The binder covers a patch of bacterial coenzyme PQQ synthesis protein D where a short strand runs beside a helical surface, mixing exposed backbone with hydrophobic and charged side chains. The binder is a nanobody, and residues are numbered sequentially along each chain rather than by an antibody scheme. All structures and binding outcomes here are computed predictions, not measurements.

Target sequence: MFPTEYHMTRVYRQGENIVSRNVAGESLLVPIRGHVADMQKIFALDPVGEFIWNHLDGKLSLNDVLDELLETFPVDRDLAGKDLTEFIDELFQASLIEEVT

Starting design: EVQLLESGGGLVQPGGSLRLSCAASGRTDILDATAWFRQAPGKERELVSEITREGIITYADSVKGRFTISRDNSKNTLYLQMNSLKPEDTAVYYCNAKNILVGMTVNYWGQGTLVTVSS

A model of the two together, with the target as the first chain:
Amino acid sequence: MFPTEYHMTRVYRQGENIVSRNVAGESLLVPIRGHVADMQKIFALDPVGEFIWNHLDGKLSLNDVLDELLETFPVDRDLAGKDLTEFIDELFQASLIEEVT
Amino acid sequence: EVQLLESGGGLVQPGGSLRLSCAASGRTDILDATAWFRQAPGKERELVSEITREGIITYADSVKGRFTISRDNSKNTLYLQMNSLKPEDTAVYYCNAKNILVGMTVNYWGQGTLVTVSS
């Protein structure tokens, strides 16, 4: 099941209010709240998540990110599109990414 | 948002018992697993025990037979019953909860409760 066409044309970029660190091959993201890292909430990205994260450059649309994802990983397009949308929504709700308007 | 608050730590003699509690609040319906970790001075944080949403329980080898994890879903509370305590069990004990998504895991941590096992 594909997300709506409008949603997939949106462009996102990594936010600036984040502390990040790579530990044992995983990227850990920690939100900054009021100039302080929130160590009680930590996002651990696996290789697929890190791939998506590194493609949120403020230039690629979600459709472009999905195309890159499908060229790199052997996954079904419909499932990957749904998973990408859920991944993006979680990061957006946590203010780890911003929409470019 | 999920918040975790531990309680029940304290000073106990070797061979004694303690029961730790972790009260979870907020969006607890999203949690796929809850766990106890501990960190002794100068050591890395280590898993003590975990219970998944489905009820699968795991224990570290060093605590098997002495510690029991349990939960009360009606109170959104995780417990750790610690029996036959040893000085090596001295640590700050942390409550952990996980929301597991495709591509990432979101970890929630409490601030910890100190357990000291000493004569």
């Amino acid at each position: 099941m594909f997300p709506t066409e409008y949603h997939m044309t949106r462009v996102y970029r990594q936010g600036e209010n984040i502390v990040s660190r790579n530990v044992a091959g995983e990227s850990l993201l920690v939100p900054i709240r009021g100039h302080v890292a929130d160590m009680q909430k930590i996002f651990a990205l696996d290789p697929v998540g890190e791939f998506i994260w590194n493609h949120l450059d403020g230039k690629l649309s979600l459709n472009d990110v999905l195309d890159e994802l499908l060229e790199t990983f052997p996954v079904d397009r419909d499932l990957a599109g749904k998973d990408l949308t859920e991944f993006i929504d979680e990061l957006f709700q946590a203010s780890l990414i911003e929409e470019v308007t | 948002e999920v918040q975790l608050l531990e309680s029940g730590g304290g000073l106990v003699q070797p061979g004694g018992s303690l029961r730790l509690s972790c009260a979870a609040s907020g969006r607890t319906d999203i949690l796929d697993a809850t766990a106890w970790f501990r960190q002794a001075p100068g050591k890395e944080r280590e898993l003590v025990s975990e219970i998944t949403r489905e009820g699968i329980i795991t224990y570290a080898d060093s605590v098997k037979g002495r510690f029991t994890i349990s939960r009360d879903n009606s109170k959104n509370t995780l417990y750790l019953q610690m029996n036959s305590l040893k000085p090596e069990d001295t640590a700050v004990y942390y409550c952990n909860a996980k929301n597991i998504l495709v591509g990432m895991t979101v970890n929630y941590w409490g601030q910890g409760t100190l357990v000291t096992v000493s004569s």

The binder's CDR3 loop lies along the target strand. Binder G103, T105, N107 and framework residue W109 form backbone hydrogen bonds with target D46, A44, I42 and Q40, respectively. Each design is built on and compared with the template, the best design so far.

## Design 1: positions 104 and 107

Provided M to Y at position 104 and N to W at position 107 are present, the binder's predicted hold on the target loosens greatly. Binder M104 sits against target F43, L45, F87, E90 and L91, and the stiffer tyrosine loses L91. Binder W107 keeps its backbone bond and adds contact with target A44. Elsewhere, binder G103 gains a backbone bond to target G49, while binder E1 and L101 lose target R33 and E90, respectively. Two large rings may disturb the fit, but their effects cannot be separated.

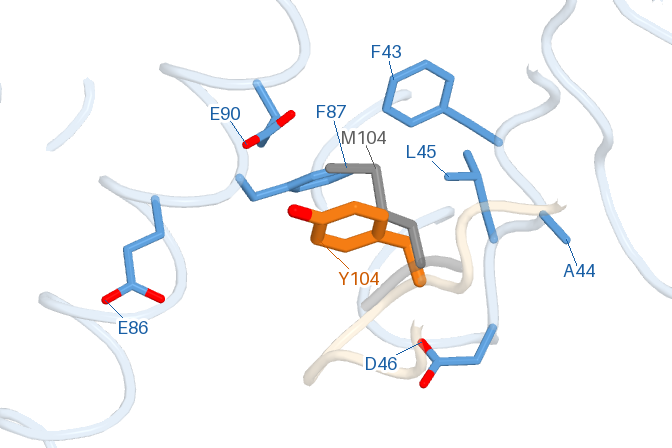
M to Y at position 104 near target F43, L45, F87 and E90, with the old side chain gray, the new one orange and target residues blue. Throughout, dashed lines are the polar contacts of just the one model drawn; a bond that most other predictions lack is treated as absent in the text.

## Design 2: positions 101 and 108

For the variant with L to V at position 101 and Y to M at position 108, modelled binding deteriorates. Binder L101 rests on target E90, and binder Y108 on target K41; their replacements only graze the surface. The salt bridge from binder E1 to target R33 also disappears. Thinner contact at either site could explain the decline.

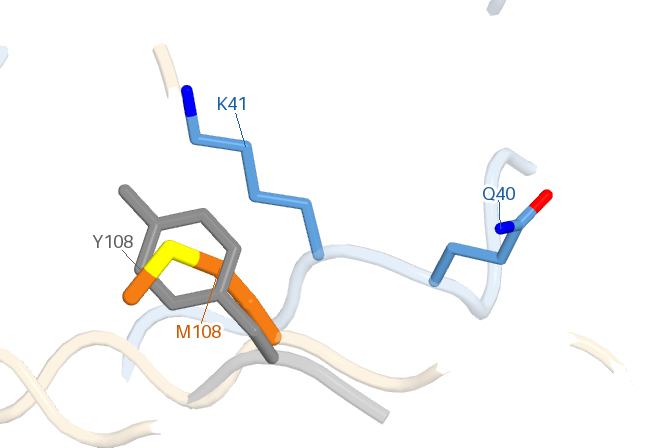
Y to M at position 108 beside target Q40 and K41.

## Design 3: positions 103 and 106

Once the swaps G to N at position 103 and V to M at position 106 are made, the predicted interaction is severely undermined. Binder N103 adds a hydrogen bond to target D46 and touches target V48, G49 and F87, while binder V102 gains target E86 and E90. Binder position 106 keeps target F43 but loses target K41. The contacts, mostly gains, do not readily explain the result.

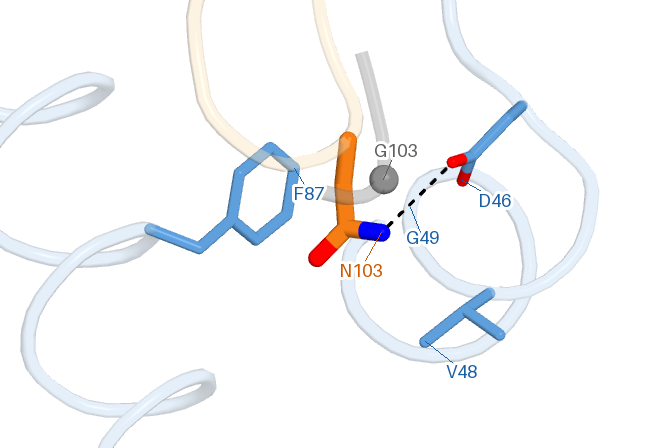
G to N at position 103 among target D46, V48, G49 and F87.

## Design 4: positions 102 and 108

With V to Y at position 102 and Y to F at position 108 present, the binder's hold is predicted to tighten. Binder V102 touches only target D83, whereas tyrosine also reaches target V48 and F87. Binder F108 still lies against target K41, so that contact needs no hydroxyl. Covering more hydrophobic surface may help, although neither swap is tested alone. Both enter the template.

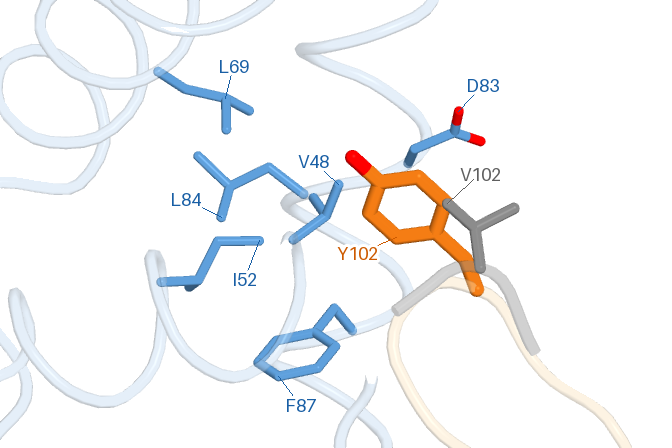
V to Y at position 102 near target V48, D83 and F87.

## Design 5: positions 101 and 105

For the variant with L to G at position 101 and T to S at position 105, computed binding deteriorates sharply. Glycine gives up most of leucine's contact with target E90, while serine retains the backbone bond to target A44. Glycine is flexible and serine favors strands less than threonine does, so either could leave the loop less well ordered.

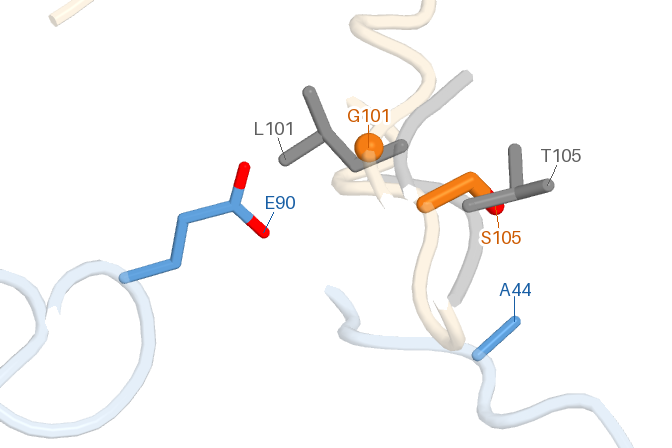
L to G at position 101 and T to S at position 105, with target A44 and E90.

## Design 6: position 103

Once G to D at position 103 is made, the modelled interaction is greatly weakened, and the binder can no longer be placed reliably. In the template, glycine bonds to the backbone of target D46. An added negative charge near target D46 and D83 is plausibly unfavorable, but there are no dependable new contacts to confirm this.

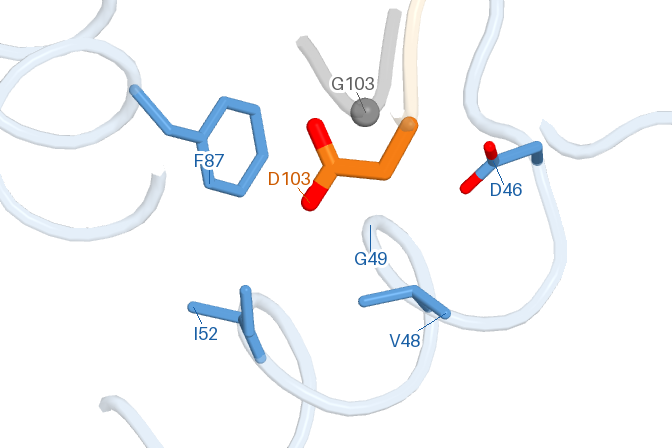
G to D at position 103 near target D46, V48, I52 and F87.

## Design 7: position 106

Provided V to F at position 106 is present, the predicted hold loosens drastically. Binder V106 fits against target K41 and F43, between two residues that pair with the target backbone. The variant has no trustworthy bound arrangement, so crowding of that pairing by the larger ring is only a possible explanation.

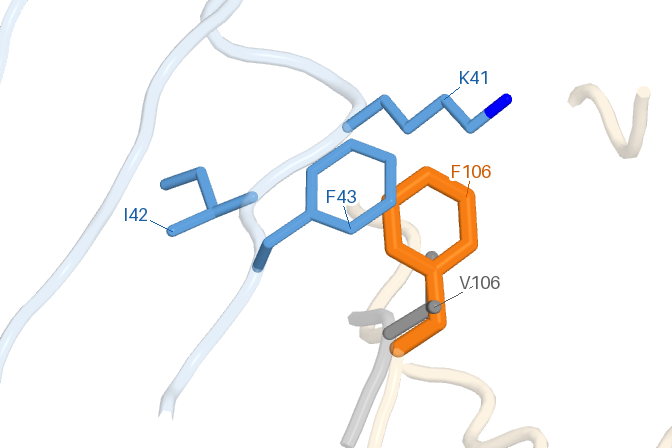
V to F at position 106, with the variant laid onto the template's pose beside target K41, I42 and F43.

## Design 8: position 103

For the variant with G to Y at position 103, predicted binding persists about unchanged. Tyrosine keeps the backbone bond and spreads over target D46, V48, G49, I52, D83 and F87. Neighboring binder Y102 loses target V48 and gains target E86, suggesting that the two rings partly compete for one surface. The template keeps glycine.

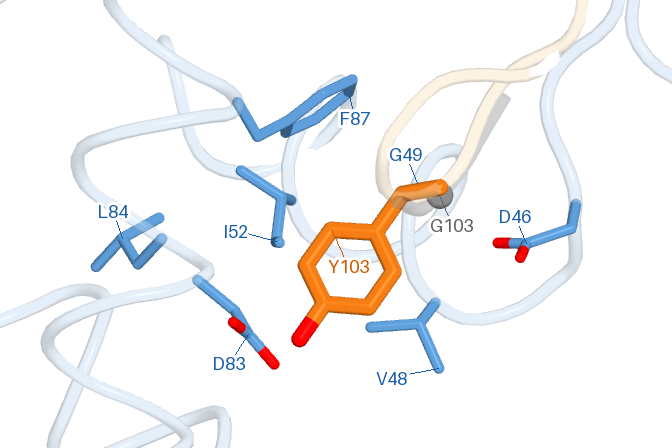
G to Y at position 103 among target V48, I52, D83 and F87.

## Design 9: positions 103 and 108

Once G to K at position 103 and F to S at position 108 are introduced, the computed interaction is severely undermined. No reliable complex emerges. Lysine may bring charge into a partly hydrophobic site, and serine removes the ring that rests on target K41; either could be responsible.

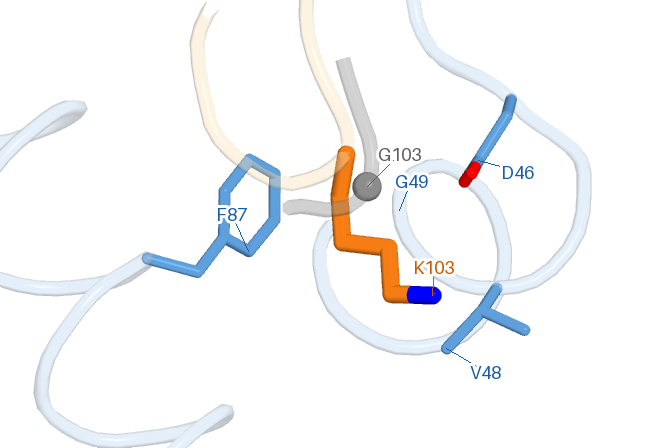
G to K at position 103 near target D46, V48, G49 and F87.

## Design 10: positions 103 and 107

Provided G to Y at position 103 and N to L at position 107 are present, the modelled hold tightens. Binder Y103 makes the same contacts as in design 8. Binder L107 keeps asparagine's backbone bond to target I42 and also leans against that hydrophobic residue. Because tyrosine alone changes little, the comparison points to leucine as the source of the gain. Both swaps are carried forward.

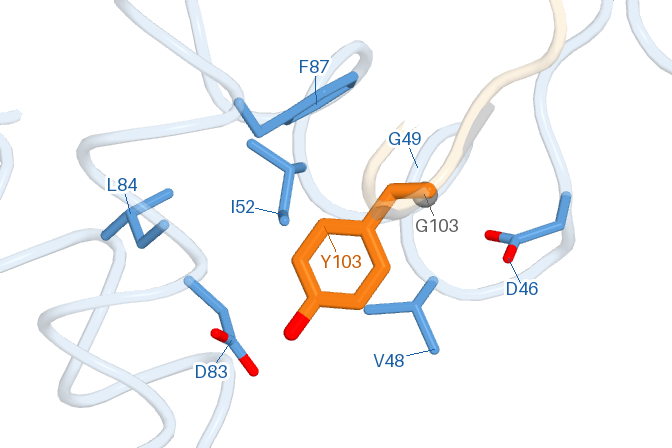
G to Y at position 103 with target D46, V48, I52, D83 and F87.

## Design 11: positions 29 and 103

For the variant with D to E at position 29 and Y to G at position 103, binding is expected to stay much the same. Binder position 29, in CDR1, makes no lasting target contact with either side chain. Glycine gives up the ring's contacts but keeps the backbone bond, and binder Y102 regains target V48, which may compensate. Neither swap is retained.

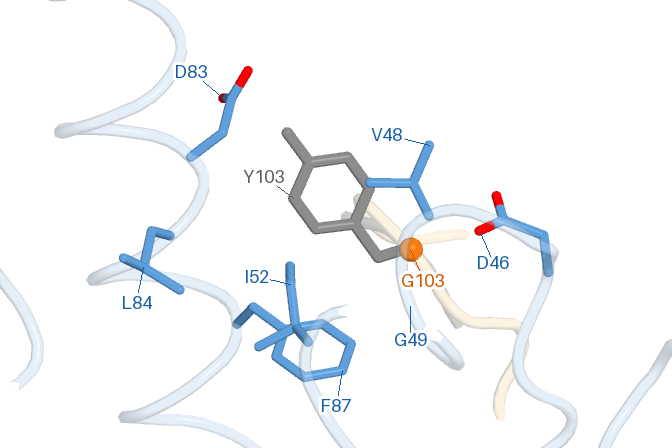
Y to G at position 103 near target D46, V48 and F87.

## Design 12: positions 101 and 105

Once L to V at position 101 and T to S at position 105 are in place, the predicted interaction is weakened. The shorter valine scarcely reaches target E90, while the backbone bond to target A44 survives. Designs 2 and 5 also shorten binder L101 and decline, which suggests that its reach matters, although a second swap accompanies it each time.

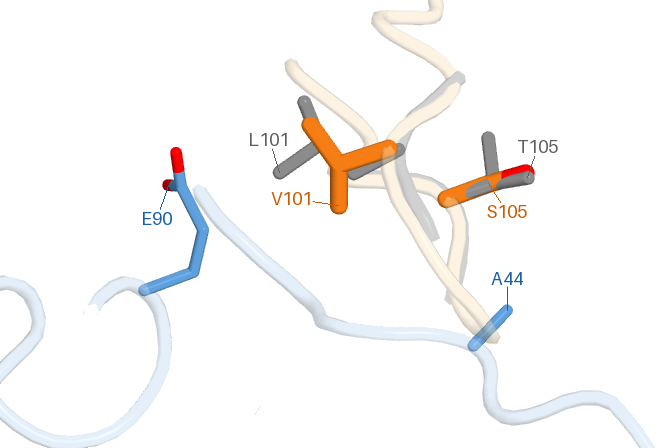
L to V at position 101 and T to S at position 105, with target A44 and E90.

## Design 13: position 102

With Y to S at position 102 present, the binder's computed hold stays about level. Tyrosine lies against target D83 and E86, whereas serine only brushes these and target D46. The ring therefore seems dispensable when binder Y103 covers the adjacent hydrophobic surface. The template is unchanged.

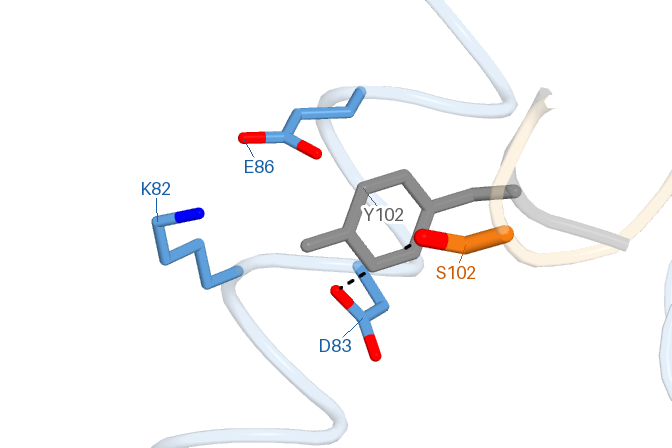
Y to S at position 102 beside target K82, D83 and E86.

## Design 14: position 103

For the variant with Y to G at position 103 alone, modelled binding is essentially preserved. As in design 11, the ring's contacts vanish, the backbone bond to target D46 remains and binder Y102 returns to target V48. Extensive contact apparently adds little when a neighbor can cover part of the same surface. The template keeps tyrosine.

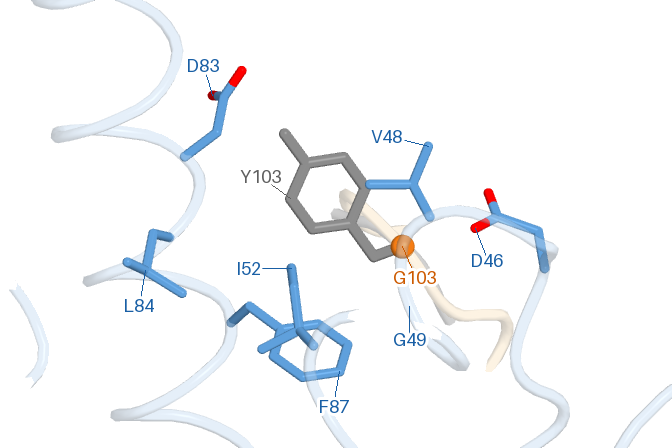
Y to G at position 103 among target V48, G49, I52 and F87.

## Design 15: positions 103 and 105

Once Y to I at position 103 and T to R at position 105 are introduced, the predicted interaction is greatly undermined. The binder sits differently. Binder I103 touches target V48, V75, A80 and D83, and binder R105 hydrogen bonds to target D46. Both positions lose their original backbone pairing, with target D46 and A44, which probably outweighs the new contacts.

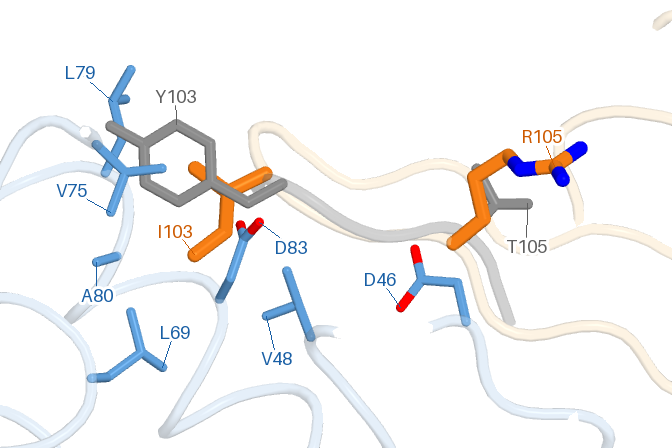
Y to I at position 103 and T to R at position 105, with the old binder laid onto the new pose near target D46, V48, V75, A80 and D83.

## Design 16: position 108

Provided F to R at position 108 is present, the binder's hold is expected to loosen. Arginine still lies against target K41, but it puts a positive charge beside another where phenylalanine offers a neutral ring. Repulsion is the likely cost, and a new contact between binder Y102 and target F87 does not offset it.

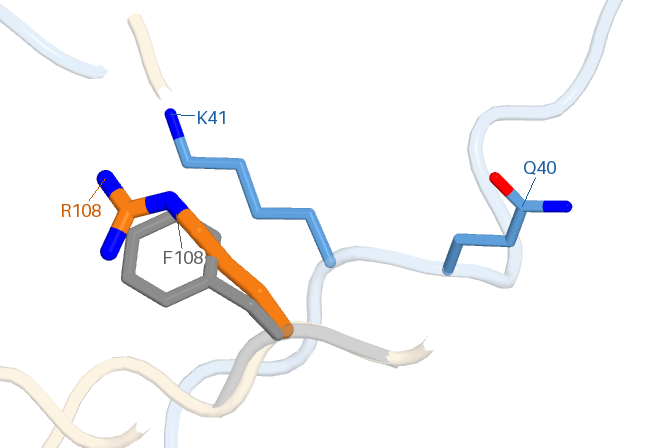
F to R at position 108 beside target Q40 and K41.

## Design 17: positions 104 and 108

For the variant with M to V at position 104 and F to T at position 108, predicted binding deteriorates. Valine keeps target F43, L45 and F87 but lacks methionine's reach to target E90 and L91. Threonine only skims target Q40 and K41. Both swaps reduce contact, and either may contribute.

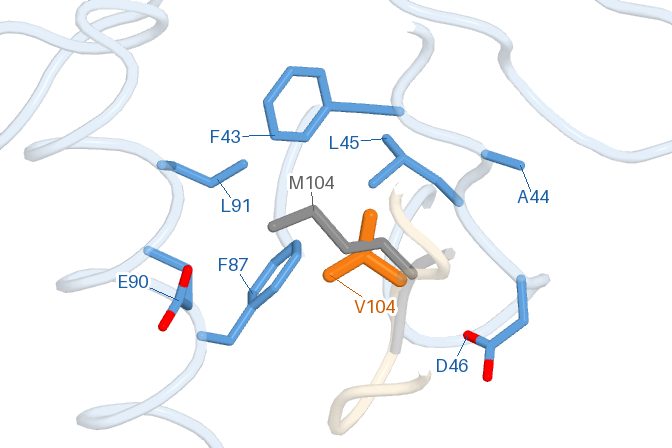
M to V at position 104 among target F43, L45, F87, E90 and L91.

## Design 18: position 102

Once Y to T at position 102 is made, the modelled interaction is strengthened. Threonine keeps contact with target D83, trades target E86 for F87, and hydrogen bonds to target E90 through both backbone and side chain. Its hydroxyl and methyl groups may suit this mixed acidic and hydrophobic surface better than serine's hydroxyl alone. Binder L107 loses its side-chain contact with target I42 but keeps the backbone bond. The swap is retained.

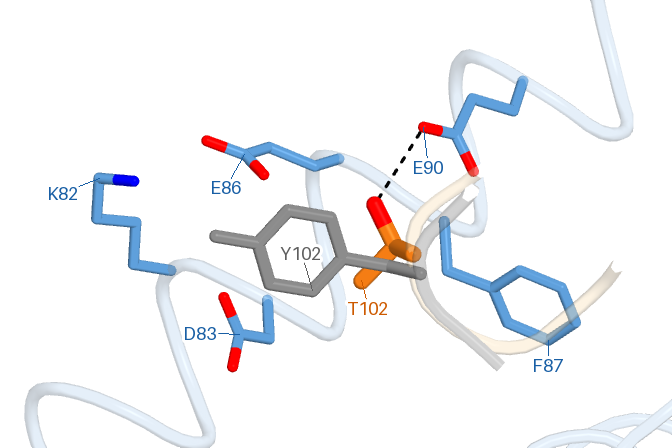
Y to T at position 102 near target D83, E86, F87 and E90.

## The final design and the target's preferences

Design 18 is the best overall, with a confidently modelled interface and far better predicted binding than the start. It carries V to T at position 102, G to Y at position 103, N to L at position 107 and Y to F at position 108.

Final design: EVQLLESGGGLVQPGGSLRLSCAASGRTDILDATAWFRQAPGKERELVSEITREGIITYADSVKGRFTISRDNSKNTLYLQMNSLKPEDTAVYYCNAKNILTYMTVLFWGQGTLVTVSS

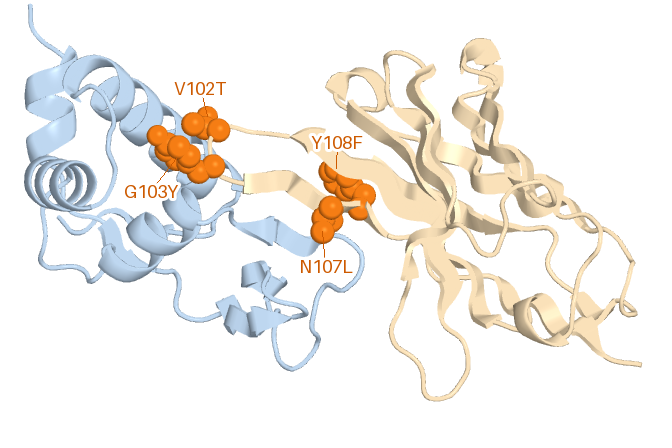
The whole final complex, with the target pale blue, the binder pale orange and the side chains that differ from the start as orange spheres.

The predictions favor a binder that extends the target strand through backbone bonds at positions 103, 105, 107 and 109. On that frame, they favor a long, flexible hydrophobic side chain at 104, where methionine spans target F43, L45, F87 and L91. Threonine at 102 suits target E90, leucine is preferred to asparagine at 107, and a neutral aromatic ring at 108 suits target K41. Position 103 accepts glycine or tyrosine about equally, at least beside binder Y102. Binder L101, T105 and the compact V106 appear worth keeping, although the evidence for 101, 104 and 105 comes only from paired swaps.

The predictions most clearly disfavor an acidic residue at 103, a bulky ring at 106 and a positive charge at 108. More tentatively, they argue against shortening the side chains at 101, 104 and 108, and against swaps that pull the loop out of its pairing with the target strand.